# Editing a nanobody against a Brevibacterium excisionase-family protein

The target is a DNA binding domain-containing protein of the excisionase family, from Brevibacterium.

Target sequence: MSDSPMRPRAYSTTDAAKYLGISRHTLEAWRVQGRGPAYRRLGTGHAARAMYLVEDLDSWIDSLETVGGGR

Starting nanobody, numbered sequentially along the chain: QVQLVESGGGLVQAGGTLKLSCAASGSEVSFVKQAWYRQAPGKQRELVASILLLGPATYADSVKGRFTISKDNAENTLYLRMNSLKPEDTAVYYCKALRLTDEGAYNYWGQGTQVTVSS

Predicted structure:
């Protein structure tokens, strides 16, 4: 039976928000505030779309687990 | 309030199997990442396995092929099935869960469950 090793390498804002467990509007606000995971823009002007690479989402999640002193 | 409670630890002979559970109270909480860590006496706590909300699992090299992490979203429970146990797997096992909210990220840890593997 198939497993599912193939995941999208990049998510739309809606899918990235679902991946993170937050609202799409929160993720959009984080972009405006300069917070949250790294993203890329496709297109120009007001039509530009934000795309989130899975690796950047995961890296950002890992950064929230600080490697501080008493782990 | 979110609390994690591990269970399923105990004493087992080498080659044996155990299944650990980690139940989350506050039943409608989702986690972006859940994990099992372990800590042997006098050693640093180490990652054993992790699983993403919608994604795959990752394992420490020392447990690959022997341990399986899984979750039951309906029961809000994380599992670790441990096969072919070795004395070096003896440790306190902790579950960890990472939750994101509109206000920030929160890490939750369980109290731990002892696993002892006798030779």
């Amino acid at each position: 039976m198939s497993d599912s090793p193939m995941r999208p390498r990049a998510y739309s804002t809606t899918d990235a928000a679902k991946y993170l467990g937050i609202s799409r509007h929160t993720l959009e606000a984080w972009r405006v505030q300069g917070r949250g995971p790294a993203y890329r823009r496709l297109g120009t002007g007001h039509a530009a779309r934000a795309m989130y690479l899975v690796e950047d989402l995961d890296s950002w999640i890992d950064s929230l687990e600080t490697v501080g002193g008493g782990r | 309030q979110v609390q994690l409670v591990e269970s399923g630890g105990g004493l087992v002979q080498a080659g044996g199997t155990l299944k650990l559970s980690c139940a989350a109270s506050g039943s409608e909480v989702s986690f972006v990442k859940q994990a099992w860590y372990r800590q042997a006496p006098g050693k640093q706590r180490e990652l054993v396995a992790s699983i993403l909300l919608l994604g795959p699992a990752t394992y420490a090299d020392s447990v690959k092929g022997r341990f399986t992490i899984s979750k039951d979203n309906a029961e809000n429970t994380l599992y670790l099935r441990m096969n072919s146990l070795k004395p070096e797997d003896t440790a306190v096992y902790y579950c960890k869960a990472l939750r994101l909210t509109d206000e920030g990220a929160y890490n939750y840890w369980g109290q731990g469950t002892q696993v002892t593997v006798s030779s």

Every structure and binding outcome here is a computational prediction, and none comes from an experiment.

## CDR3 and the target's Leu64

Problem: What does Lys96Gly + Ala105His do in the nanobody's CDR3?

Solution: Predicted affinity rises sharply, and this candidate becomes the baseline. Lys96 only grazed the target's Glu65, and glycine makes no lasting contact. Histidine rests against the target's Leu64, which alanine hardly reached. The pose also shifts, bringing the binder's Leu98 and Asn107 to Leu64 and packing its Lys33 against Glu65. Better coverage of the hydrophobic Leu64 may help, but neither edit can be credited alone.

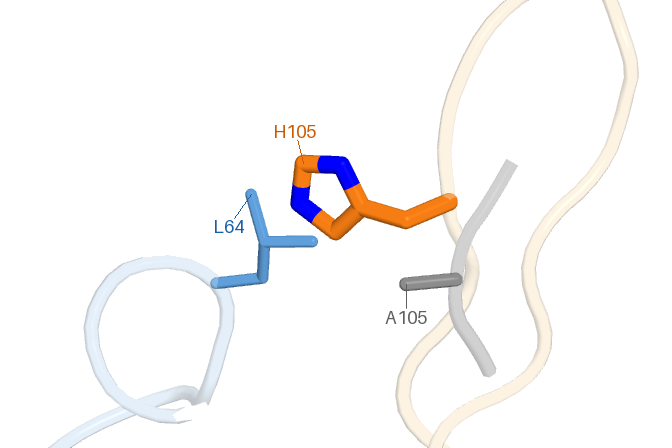
Ala105His beside the target's Leu64, with the old side chain in gray, the new one in orange and target residues in blue. Each close-up shows one of several predicted models, with close polar atoms joined by dashes; the description keeps to bonds found in a majority of the models.

Problem: How does CDR3 take Asp102Arg + Asn107Tyr?

Solution: Predicted affinity holds steady, and the baseline stays. Arginine loses aspartate's hydrogen bond to the target's Thr26 but still packs there and keeps a backbone bond to the target's Trp30. Tyrosine lies against the target's Glu65, giving up asparagine's bonds to the backbone of Leu64 and Thr66. These bonds seem dispensable in this baseline.

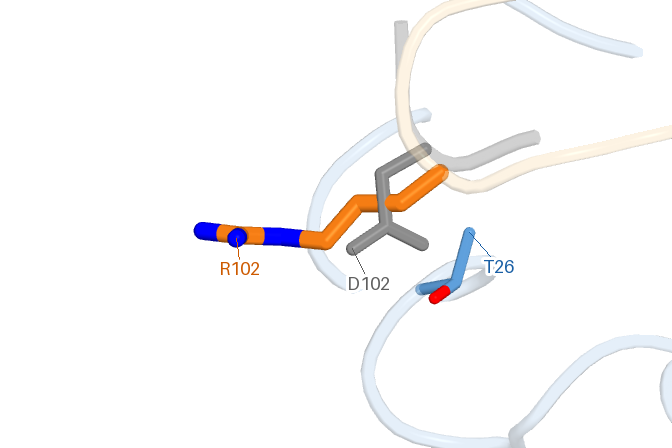
Asp102Arg beside the target's Thr26.

## CDR2, CDR3 and the target's helices

Problem: What follows from Leu52Phe in CDR2 with Leu100Ile + Thr101Asn in CDR3?

Solution: The modelled interface improves, and all three edits join the baseline. Leu52 lay against the target's Tyr19, whereas phenylalanine spreads across its Asp58, Ile61 and Asp62, and the binder's Leu53 now meets Tyr19. Ile100 keeps the target's Leu20 and Trp60 while trading Ile22 for Leu64. Residue 101 remains peripheral, and the binder's Asp102 gains the target's Ile22 and the backbone of Ser23. A closer fit to the hydrophobic helix surfaces is a plausible cause.

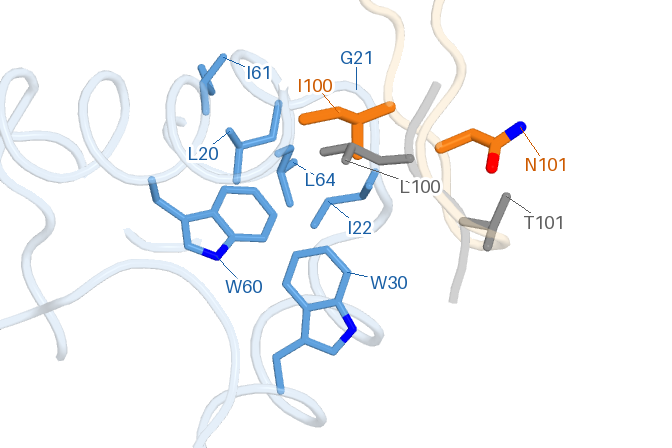
Leu100Ile + Thr101Asn among the target's Leu20, Gly21, Ile22, Trp30, Trp60, Ile61 and Leu64.

Problem: What is the effect of Phe52Tyr + Asn107Thr?

Solution: There is no appreciable predicted change, so neither edit is kept. Tyrosine's hydroxyl allows a hydrogen bond to the target's Asp62, but the ring leaves Ile61. Thr107 bonds to the target's Glu65, which asparagine only brushed, while the binder's Lys33 and Tyr37 lose their hold on that glutamate. The exchanges may simply cancel.

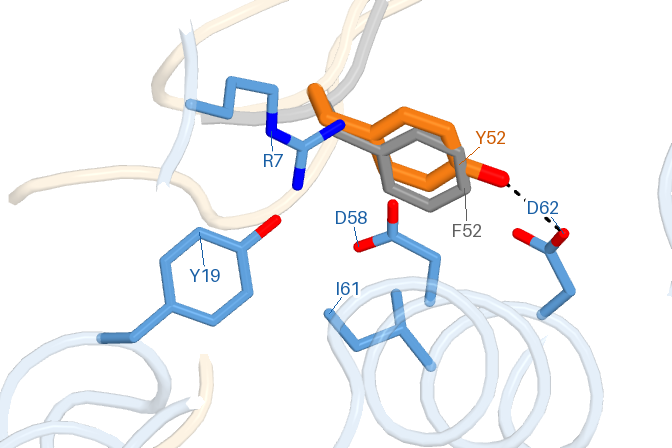
Phe52Tyr near the target's Tyr19, Asp58, Ile61 and Asp62.

## Around the target's Tyr19 and Ser23

Problem: How does the baseline respond to Leu53Arg + Asn101Gly?

Solution: Predicted affinity falls, and the candidate is set aside. Arginine packs against the target's Tyr19 as leucine did and adds hydrogen bonds to the backbone of Lys18 and Tyr19. Residue 101 is marginal before and after, but the binder's Ile100 loses the target's Leu20. Glycine might loosen CDR3, though the contacts do not establish the cause.

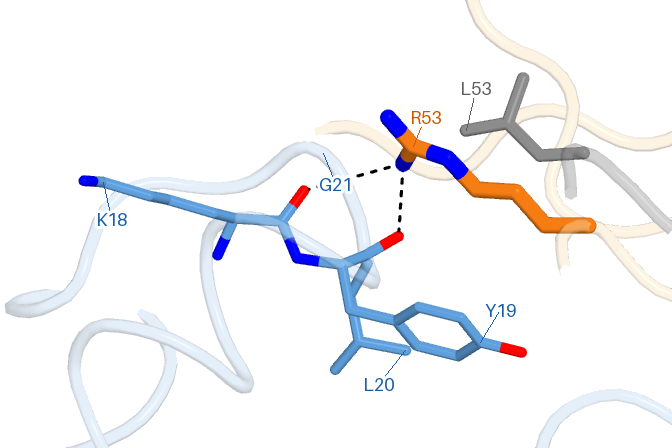
Leu53Arg beside the target's Lys18, Tyr19, Leu20 and Gly21.

Problem: And Leu53Glu + Asp102Ser?

Solution: This pair brings a large predicted loss and is dropped. Glutamate scarcely reaches the target's Tyr19 and, unlike arginine, cannot donate side-chain hydrogen bonds to backbone carbonyls. Serine merely rests against the target's Thr26, where aspartate bonded to Ser23 and Thr26 and packed against Ile22. The binder's Ile100 again loses the target's Leu20, so the weakening appears to span both loops.

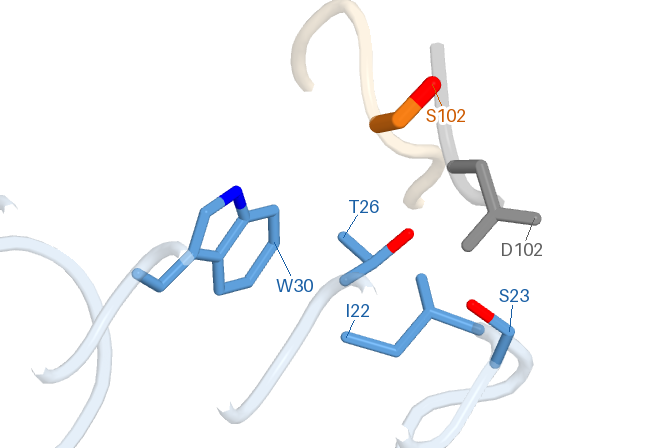
Asp102Ser near the target's Ile22, Ser23, Thr26 and Trp30.

## The surface around the target's Ile61

Problem: What comes of Phe52Trp + Leu98Ile + Ile100Val?

Solution: The modelled interface deteriorates badly, leaving the baseline in place. Tryptophan meets the same target residues as phenylalanine. Residue 98 moves from the target's Ile61 to Leu64 and Glu65, and the shorter Val100 keeps Trp60 but loses Leu20 and Leu64. The binder's Leu53 also leaves the target's Tyr19. New contacts around the target's Glu65 to Val67 apparently cannot make up for thinner hydrophobic packing.

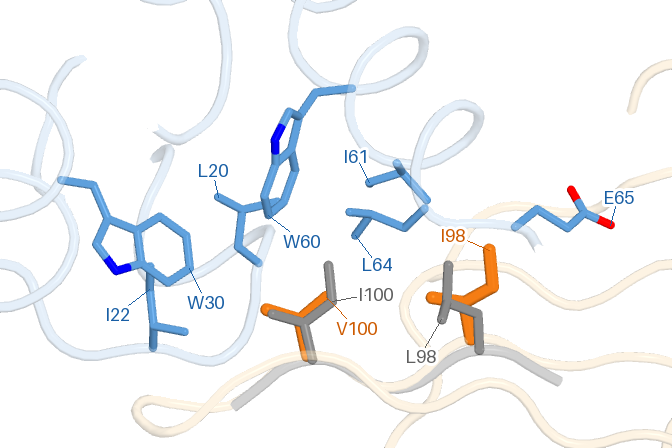
Leu98Ile + Ile100Val among the target's Leu20, Trp60, Ile61, Leu64 and Glu65.

Problem: How does Val32Trp in CDR1 fare alongside Leu98Ile?

Solution: Predicted affinity drops steeply, and the edits are discarded. No reliable pose emerges, so the new contacts are unknown. In the baseline, Val32 sits against the target's Leu20 and Ile61, and Leu98 also touches Ile61. Tryptophan may be too bulky here, although Leu98Ile appears in the previous large loss too.

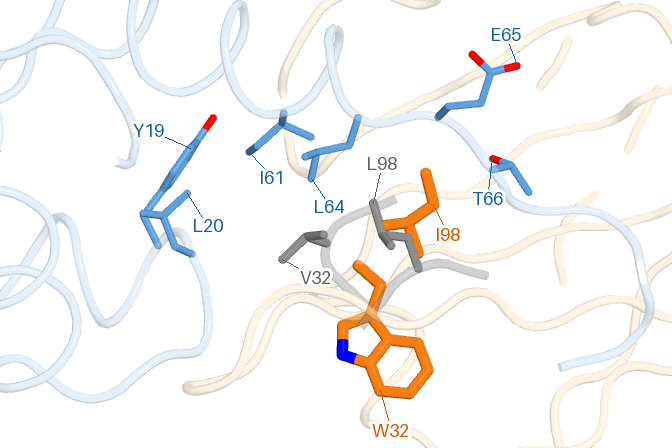
Val32Trp + Leu98Ile near the target's Tyr19, Leu20, Ile61, Leu64 and Glu65.

Problem: What happens with Lys33Tyr + Phe52Tyr?

Solution: A large predicted loss rules this candidate out, and its placement on the target is uncertain. Lys33 packed against the target's Ile61 and formed salt bridges with Asp62 and Glu65, which a neutral tyrosine cannot do. Since Phe52Tyr was tolerated in an earlier pairing, suspicion falls mainly on losing the lysine.

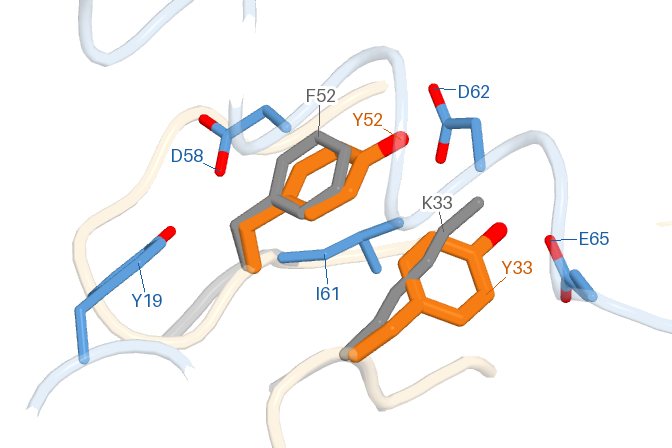
Lys33Tyr + Phe52Tyr, laid onto the baseline's pose, near the target's Asp58, Ile61, Asp62 and Glu65.

Problem: Where does Phe52Val + Asn101Trp lead?

Solution: Predicted affinity falls a long way, and the baseline stands. The small valine gives up the target's Asp58, Ile61 and Asp62 for Tyr19, while Trp101, despite its size, only skims the target's Ile22 and Trp30. The binder's Leu53, Ile100 and Asp102 lose the target's Tyr19, Leu20 and Ile22, respectively. Valine probably leaves too much of the helix uncovered.

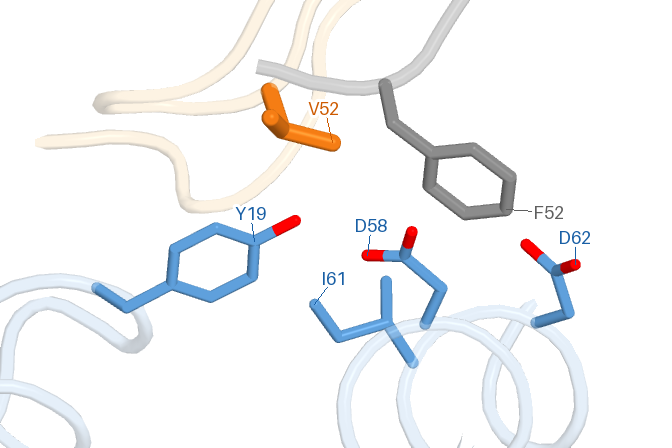
Phe52Val near the target's Tyr19, Asp58, Ile61 and Asp62.

## Along the flanks of CDR2 and CDR3

Problem: What does Leu53Arg + Pro56Ser + Asn107Tyr do?

Solution: The modelled interface is about as good as before, so the baseline is retained. Arg53 adds a hydrogen bond to the backbone of the target's Tyr19. Serine drops proline's faint contact with the target's Asp58, and Tyr107 firms up asparagine's loose approach, bonding to the target's Leu64 backbone and packing against Glu65. The binder's Ile100 loses the target's Leu20 here too, so neither that loss nor Arg53 necessarily lowers predicted affinity.

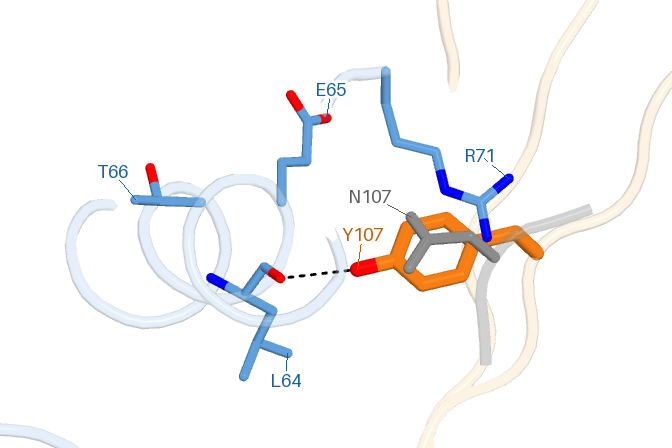
Asn107Tyr near the target's Leu64, Glu65, Thr66 and Arg71.

Problem: How does Leu54Arg + Leu98Pro + His105Asn turn out?

Solution: The predicted loss is severe, with no dependable pose, and nothing carries forward. The original side chains packed against the target's Tyr19, Ile61 and Leu64, respectively. Proline also removes a backbone hydrogen-bond donor and could distort the base of CDR3, but the three effects cannot be separated.

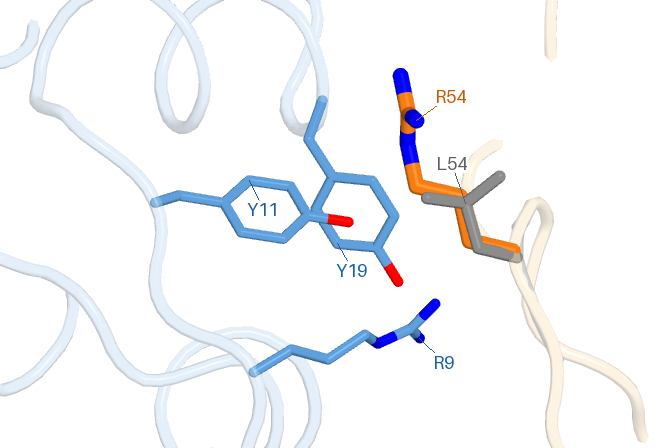
Leu54Arg, laid onto the baseline's pose, near the target's Arg9, Tyr11 and Tyr19.

Problem: What about Asn101Thr + Asp102Ser + His105Val, all in CDR3?

Solution: Predicted affinity plunges and the pose is unresolved, so the baseline remains. Asn101 had little contact to lose, but Asp102 bonded to the target's Ser23 and Thr26, and His105 covered its Leu64. Shorter side chains may fail to reach these partners. Both candidates with Ser102 fare poorly, though each carries other edits.

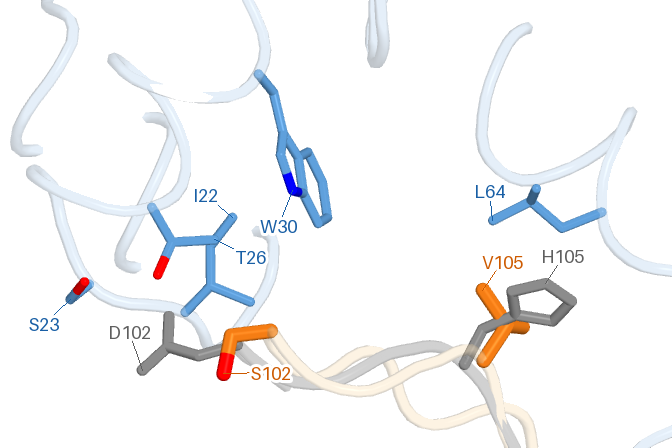
Asp102Ser + His105Val near the target's Ile22, Ser23, Thr26, Trp30 and Leu64.

## Where polar and hydrophobic target residues meet

Problem: What results from Phe52Lys + Leu98Val + His105Thr?

Solution: The modelled interface deteriorates, and the edits are not adopted. Lysine preserves phenylalanine's packing against the target's Asp58 and Ile61 and forms a salt bridge with Asp62. Val98 moves from the target's Ile61 to Leu64, which Thr105 touches as histidine did. The contacts do not clearly explain the loss, though an exposed salt bridge may be poor compensation for reduced packing surface.

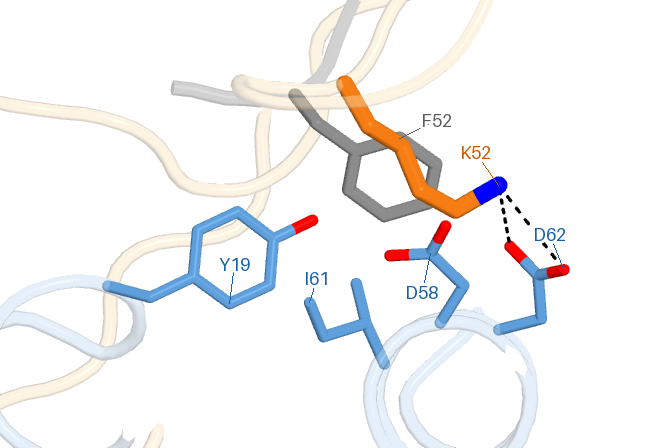
Phe52Lys near the target's Tyr19, Asp58, Ile61 and Asp62.

Problem: How does Lys33Asn + Ile100Thr compare with the baseline?

Solution: It is set aside after a large predicted loss. Asparagine still touches the target's Glu65 but loses Ile61 and the salt bridges to Asp62 and Glu65. Threonine bonds to the backbone of the target's Leu20, in place of isoleucine's packing against Leu20, Trp60 and Leu64. Small polar groups seem ill suited to replace either the charge or the hydrophobic bulk.

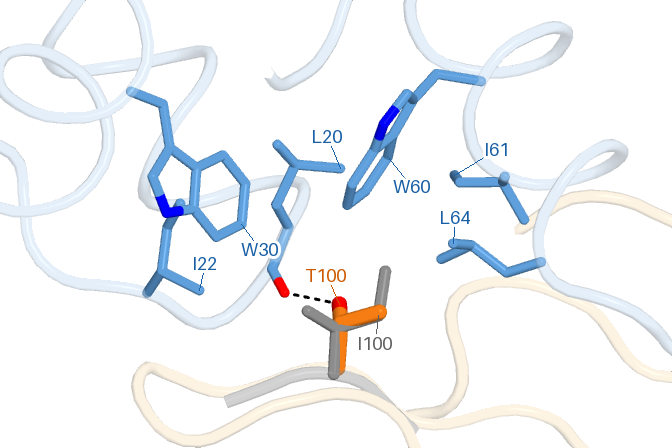
Ile100Thr among the target's Leu20, Ile22, Trp30, Trp60, Ile61 and Leu64.

Problem: What does Leu53Lys + Leu54Ser do in CDR2?

Solution: A predicted gain makes this candidate the baseline. Both leucines simply packed against the target's Tyr19, and both replacements keep that contact. Lys53 adds a hydrogen bond to the Tyr19 backbone, while Ser54 bonds to Tyr19 through backbone and side chain and also to the target's Asp58. The binder's Lys33 stops packing against the target's Glu65 but keeps its salt bridges. The pair probably helps by satisfying polar groups that leucine cannot.

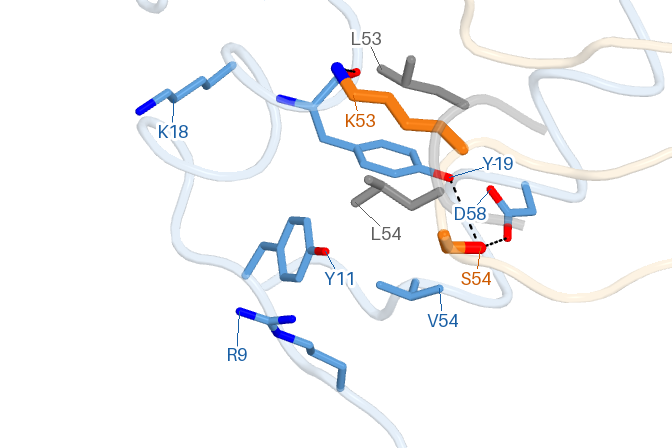
Leu53Lys + Leu54Ser near the target's Tyr11, Lys18, Tyr19, Val54 and Asp58.

## What the target asks of a binder

The best design carries Leu52Phe + Leu53Lys + Leu54Ser + Lys96Gly + Leu100Ile + Thr101Asn + Ala105His. Its predicted affinity is far above that of the starting nanobody, with moderate confidence in the modelled interface.

Final sequence: QVQLVESGGGLVQAGGTLKLSCAASGSEVSFVKQAWYRQAPGKQRELVASIFKSGPATYADSVKGRFTISKDNAENTLYLRMNSLKPEDTAVYYCGALRINDEGHYNYWGQGTQVTVSS

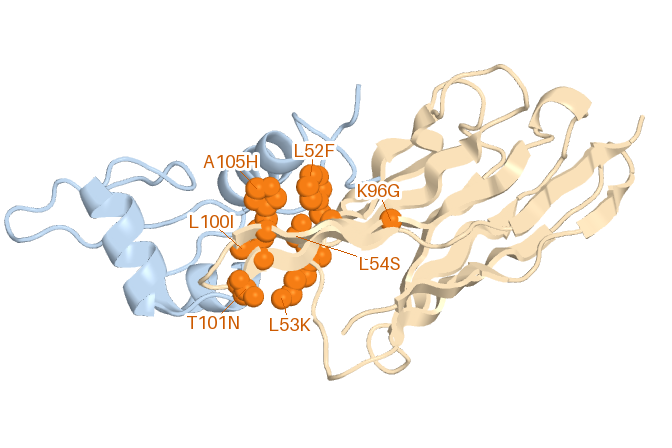
The final complex, with the target in pale blue, the binder in pale orange and side chains that differ from the start as orange spheres.

The predictions favor covering the target's hydrophobic Leu20, Trp60, Ile61 and Leu64. The binder does this with a compact Val32, an aromatic Phe52, aliphatic Leu98 and Ile100, and the ring of His105.

Around that patch, they favor matched polar groups: the binder's Lys33 against the target's acidic Asp62 and Glu65, its Lys53 and Ser54 as hydrogen-bond donors around the target's Tyr19 and Asp58, and its Asp102 at the target's Ser23 and Thr26. Arginine at 102 was tolerated in an earlier baseline, and binder position 107 appears permissive.

Because every candidate combines edits, the cautions are inferences. In the binder, the predictions argue against removing the charge at 33, shrinking the side chains at 52 or 100, replacing Leu98, or placing tryptophan at 32, glutamate at 53 or serine at 102.